Reshaping a minibinder against a trafficking protein particle complex subunit

A protein surface that mixes methionines and aromatic rings with serines and lysines poses a chemical problem: a partner has to shield the greasy groups from water without stranding the polar ones. The site considered here was such a surface, largely helical with strands and loops alongside, on a trafficking protein particle complex subunit from Endopterygota.

Target sequence: MIYNFYIFDKQGNLLYYQEWTRLKQSGITCEEEAKLMYGMIYSMKSFVNKISPTDIRDGYMHYKTNKNALHILETSSGLKFVMNTDTASTGIKDFMNQFYLKIWLEYVVKNPFCLPEKPITSELFKAKCDEFIKQSTFYGGIKSI

The binder was a miniprotein of 67 residues with four helices.

Starting sequence: NSSISEEDVEEMSKVFLMMAKSLGLSDDLLDEFEELLKTPEFQEHIRKILKTYGKRLIEFFKDFFNN

The two are predicted to dock like this:
């Protein structure tokens, strides 16, 4: 199950946020929570790369805990796509790559009204993002019989 | 408001070590990482991180990895 989704630019500015499930109230604004999320991702990348330099040719990383998983896809331009999921979700790497190709390129990169380094306000992008998640195996916690 | 103490840096260093253990790094890599965390360069980097993102980052990290 995908709980939420962040898009950050290369400077750490929040370009997009969507949430499908919230497990825990934070008591802070969405903007402050996103800043802390980016700070954690930046910190993890900064230190982990020093001691275990993996040749990450596809820009994908994940960090799994006993309760959830954090998935990060970094593009060549320095964008970061960040999904928080449960620990049981598999194939999130391929799903995030398909999001980049099918949703990001089509509805953001090719959209002349999407401004660089500005929050994404396109209702079409929001609808396509929501549809992409909701049509996946990662939405709704539904165990098909 | 943004005064980062020695205790804050030490606490964040413990959080980074906890993160590295949860990622399943080998004992040799964990020893190397623990030594890197003690260097002045990394301690100053931790100060900059906490100054940029706030001391609340320490608890945010703990909540993520201790949940």

Nothing was measured at the bench, and all structures and outcomes below were computed predictions. Each round applied one or two edits to the baseline, meaning the best design up to that point. Edits always refer to the binder, and target residues are identified as the target's.

1. With F42N, the predicted association of the binder with the target improved. In helix 3, the phenylalanine had rested against target F47 and K50. Asparagine still touched that ring and added a hydrogen bond to the lysine, although binder H45 lost its hydrogen bond to target S46. An amide probably suited the lysine's charged tip better than a nonpolar ring had. The edit entered the baseline.

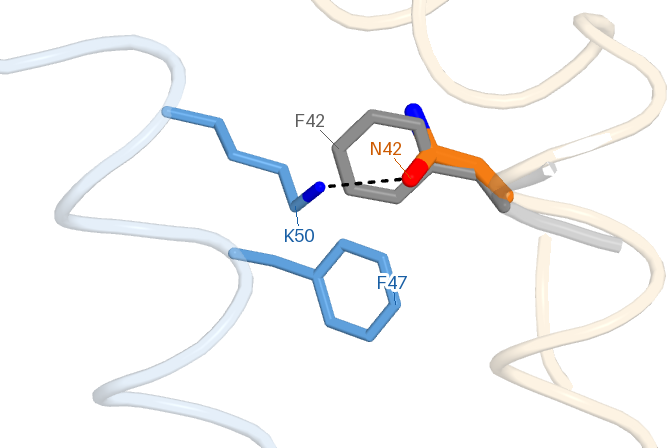
F42N beside target F47 and K50, with the old side chain in gray, the new one in orange and target residues in blue. These views use one predicted model apiece and draw its polar contacts as dashes; the description keeps to bonds found in a majority of the models.

2. Consider S22E with L57W. The pair hurt predicted binding badly. In helix 1, E22 reached target Y63 and K64. In helix 4, L57 had fitted against target L36, G39 and M40; tryptophan made a backbone hydrogen bond to target L36 but left the glycine. Binder L25 and I49 also lost contacts while helix 1 gained some, suggesting that the bulky indole shifted the fit. Neither edit was kept.

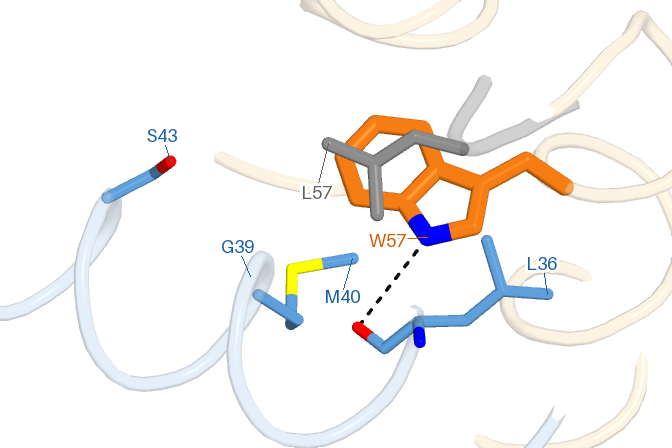
L57W with target L36, G39, M40 and S43.

3. There was reason to expect that F60A with F64V made binding much weaker. These helix 4 rings had covered a broad patch, F60 over target L36, M37 and M40, and F64 over target M40, T65, N68 and L70. Both smaller side chains lay only against target M40, though V64 also made a backbone hydrogen bond to target T65. Lost nonpolar burial was the likely cost, and the baseline stood.

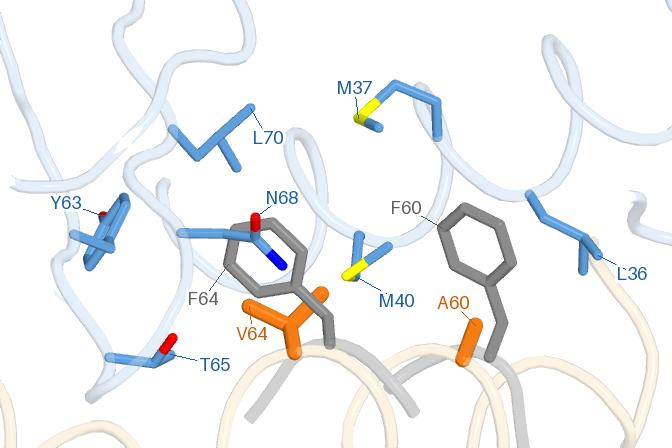
F60A and F64V with target L36, M37, M40, Y63, T65, N68 and L70.

4. The edit set F61K and D63E was predicted to underperform the baseline by a wide margin. In helix 4, F61 had nestled among target M40, S43 and M44. Lysine hydrogen-bonded to the serine but lost target M44, while E63 gave up the salt bridge that D63 had made with target K24. Either a charge among methionines or the broken ion pair could have been responsible. Both edits were dropped.

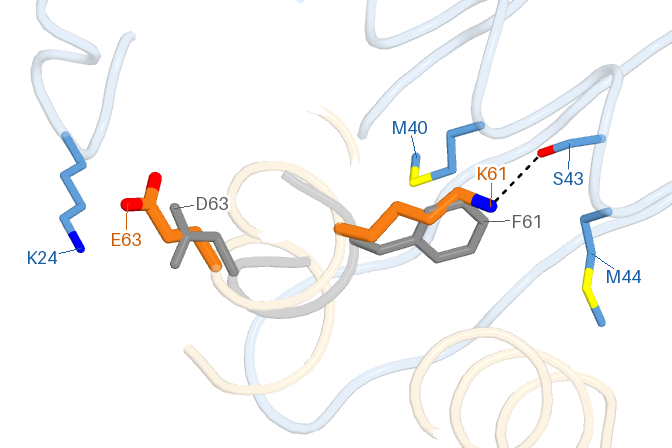
F61K and D63E with target K24, M40, S43 and M44.

5. With H45E and F64L, the modelled association deteriorated sharply. In helix 3, glutamate stayed against target F47 but lacked the histidine's hydrogen bond to target Y42. L64 exchanged the ring's broad packing for a backbone hydrogen bond to target N68. Hydrophobicity alone may have been insufficient there, although the two effects could not be separated. The baseline was unchanged.

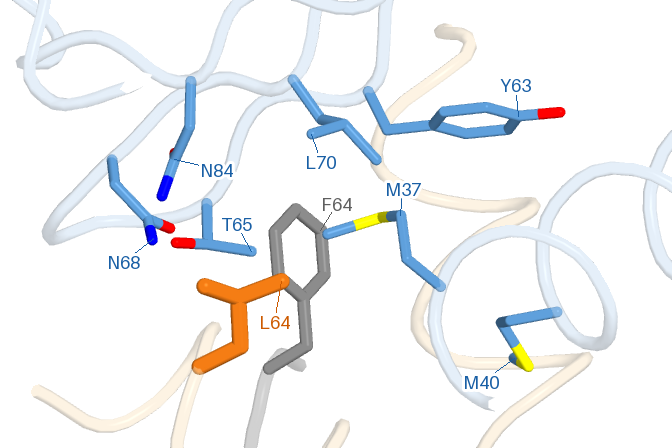
F64L with target M37, M40, Y63, T65, N68, L70 and N84.

6. Take L36W with F60I. Together they hurt predicted binding. In helix 2, binder L36 had only grazed the target, whereas tryptophan lay against target F47 and K50. However, I60 no longer reached target M37, and binder L23 lost touch with target Y63. The added surface apparently failed to repay those losses, and the pair was set aside.

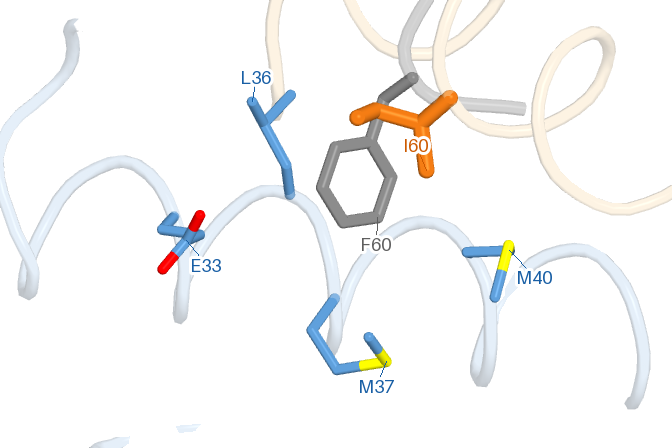
F60I with target E33, L36, M37 and M40.

7. I49E was expected to make binding weaker. This helix 3 isoleucine had leaned on the rings of target Y42 and F47. Glutamate left both, instead touching and hydrogen-bonding to target S43. Stripping water from a carboxylate is costly, and the new bond probably could not offset that along with the lost aromatic contacts. I49 stayed.

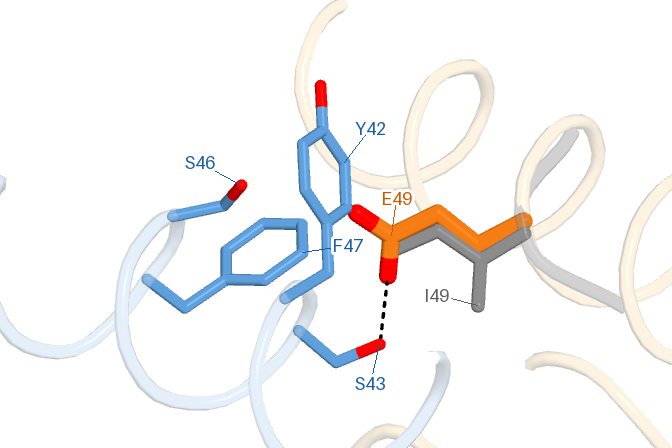
I49E with target Y42, S43, S46 and F47.

8. The edit F33L roughly matched the baseline in computed binding. In helix 2, phenylalanine had touched target F47 and I51, and leucine kept only the latter. Other binder residues also surrounded target F47, which may explain the tolerance. With no clear gain, F33 was retained.

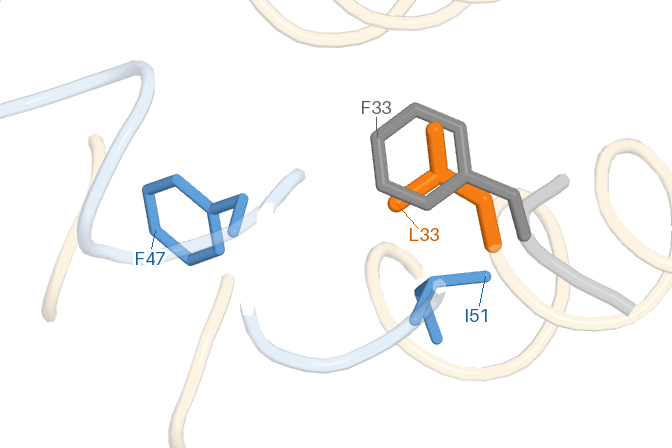
F33L with target F47 and I51.

9. With I49N and F64S, the predicted association deteriorated greatly. Like glutamate before it, N49 traded target Y42 and F47 for a hydrogen bond to target S43. S64 touched only target M40. Binder H45 regained its bond to target S46, but polar contacts again seemed a poor exchange for nonpolar coverage. Neither edit went forward.

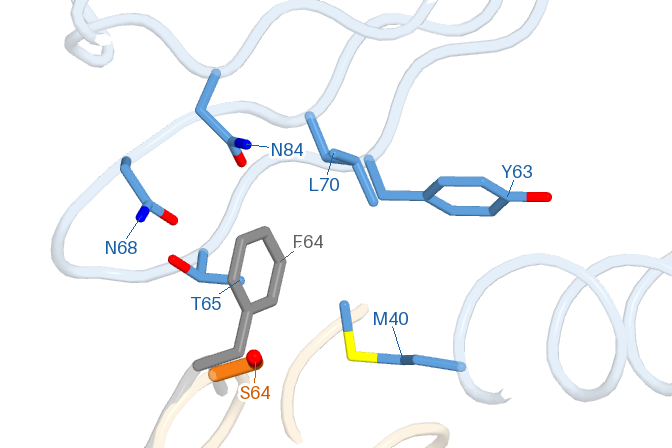
F64S with target M40, Y63, T65, N68, L70 and N84.

10. Consider L25F with L29E. The pair helped predicted binding. In the loop after helix 1, L25 had met only target I51, while phenylalanine spread across target V48, I51 and S52. In helix 2, E29 settled against target I51, which the leucine had merely brushed, and binder E32 joined it. Fuller coverage of this patch plausibly helped, though neither edit was tested alone. Both joined the baseline.

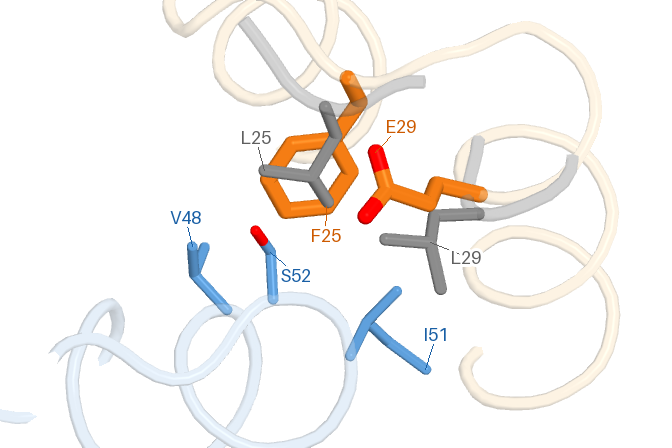
L25F and L29E with target V48, I51 and S52.

11. There was reason to expect that D28K made binding neither stronger nor weaker. Neither side chain at this helix 2 position held a steady contact with the target, so the reversed charge probably had little to act on. Elsewhere, binder F64 gained a contact with target N68 and binder E32 lost its contact with target I51. D28 remained.

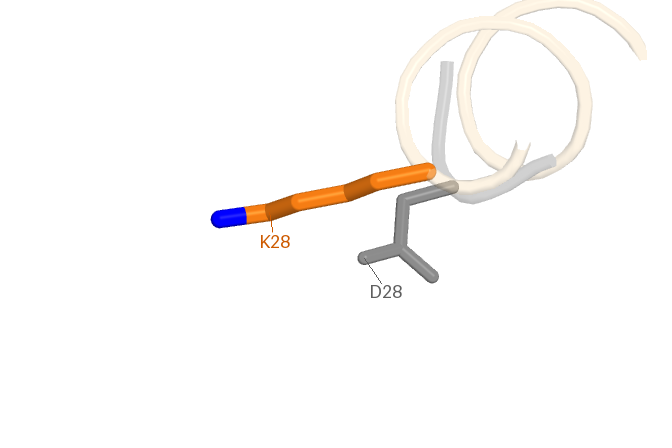
D28K, with no target residue near enough to be drawn.

12. The edit set F33M and Y53G fell far below the baseline in predicted binding. Methionine preserved the contacts with target F47 and I51. In helix 3, Y53 had lain across target K35, Y38 and G39, whereas glycine scarcely reached target L36. Since position 33 had tolerated leucine, and glycine also tends to destabilize helices, losing the tyrosine was the likelier cause. Both edits were discarded.

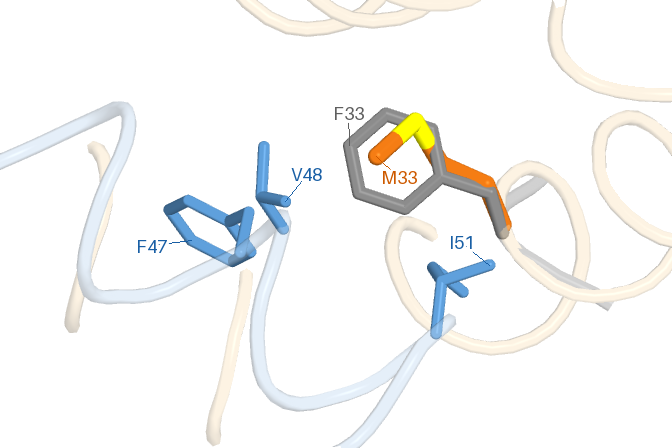
F33M with target F47, V48 and I51.

13. With S22V and L23I, the modelled association improved. In helix 1, S22 had lacked a steady partner, and valine now met target T65. I23 kept the leucine's contact with target Y63 and added target V48. These compact, branched side chains seemed to fill space between the target's helix and its neighbouring strand and loop. They entered the baseline together.

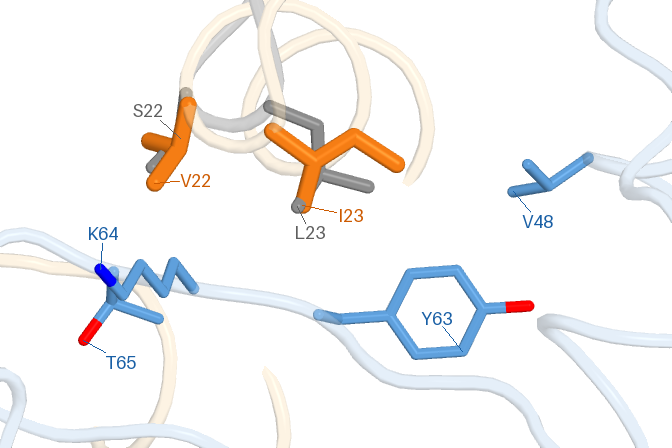
S22V and L23I with target V48, Y63, K64 and T65.

14. Take E29G with F60L. They hurt predicted binding severely. Glycine largely withdrew from target I51 and may have loosened helix 2. L60 missed target M37, as alanine and isoleucine had. Binder R56 also lost its salt bridge to target E32, although binder D63 gained one to target K24. Either edit could have contributed, and neither was kept.

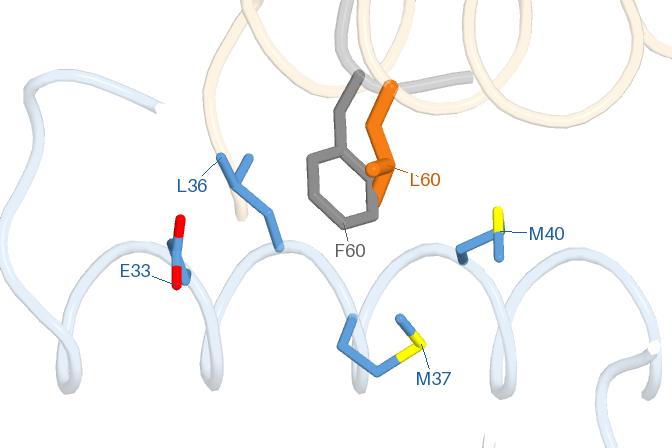
F60L with target E33, L36, M37 and M40.

15. N67M was expected to leave binding about as strong as before. At the binder's C terminus, asparagine had made a backbone hydrogen bond to target K67, while methionine found no lasting partner. Binder N66 met that lysine instead, and other gains and losses appeared to balance. The baseline kept N67.

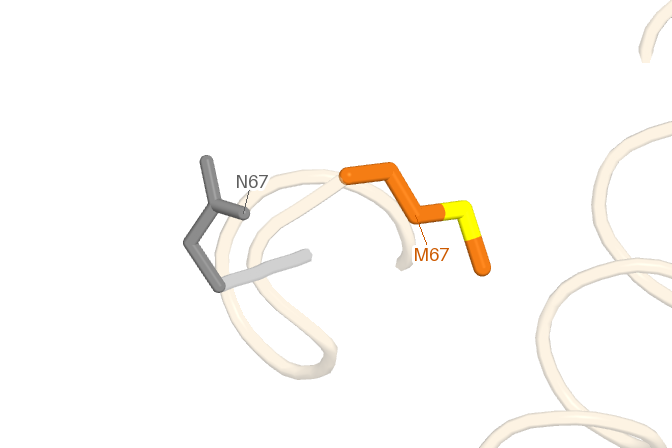
N67M, with the old binder laid onto the new pose and no target residue near enough to be drawn.

16. The edit set M19Y and R56M was predicted to underperform the baseline heavily. In helix 1, tyrosine kept the methionine's contacts with target M44 and V48 and added target Y63. In helix 4, M56 stayed on target L36 and reached target I28 but forfeited the salt bridge to target E32. That loss, or strain from the rigid ring, may have mattered, though the contacts did not fully explain so large a drop. Both edits were rejected.

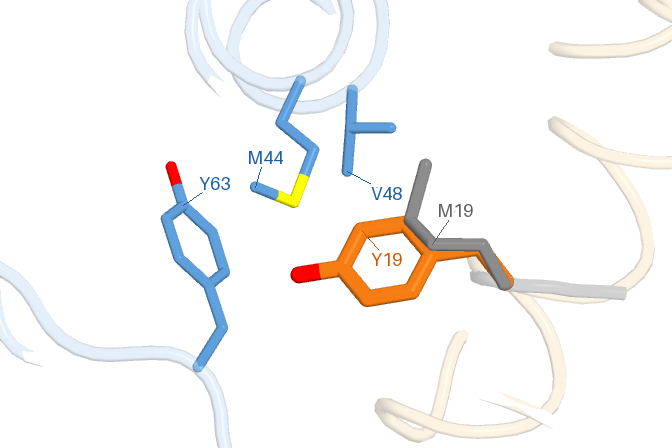
M19Y with target M44, V48 and Y63.

The best design was the baseline from round 13, carrying S22V, L23I, L25F, L29E and F42N. It was predicted to bind far better than the starting design, and its interface was modelled with confidence.

Final sequence: NSSISEEDVEEMSKVFLMMAKVIGFSDDELDEFEELLKTPENQEHIRKILKTYGKRLIEFFKDFFNN

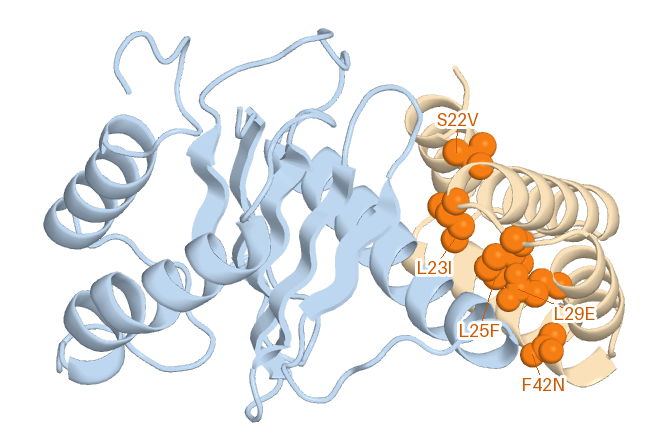
The final complex, with the target in pale blue, the binder in pale orange and the side chains that differ from the start as orange spheres.

For this target, the predictions favored a broad nonpolar face. On binder helix 4, L57, F60, F61, F64 and F65 covered the target's methionine-rich patch around M37, M40 and M44. On helix 3, a branched hydrophobe at 49 met target Y42 and F47, and a tyrosine at 53 lay over target Y38 and G39. Every variant lacking phenylalanine at binder position 60 or 64 fared worse, although each also carried a second edit.

Around that core, the predictions favored compact hydrophobes at binder positions 22 and 23, an aromatic ring at 25 together with glutamate at 29, and an amide at 42 facing target K50. They also supported keeping binder M19 against target M44 and binder R56 opposite target E32. Binder positions 28, 33 and 67 tolerated the single edits tried. The changes to avoid, by these predictions, were shrinking the core rings, adding bulk at binder position 57, and trading nonpolar contact at 49 or 61 for a hydrogen bond to target S43.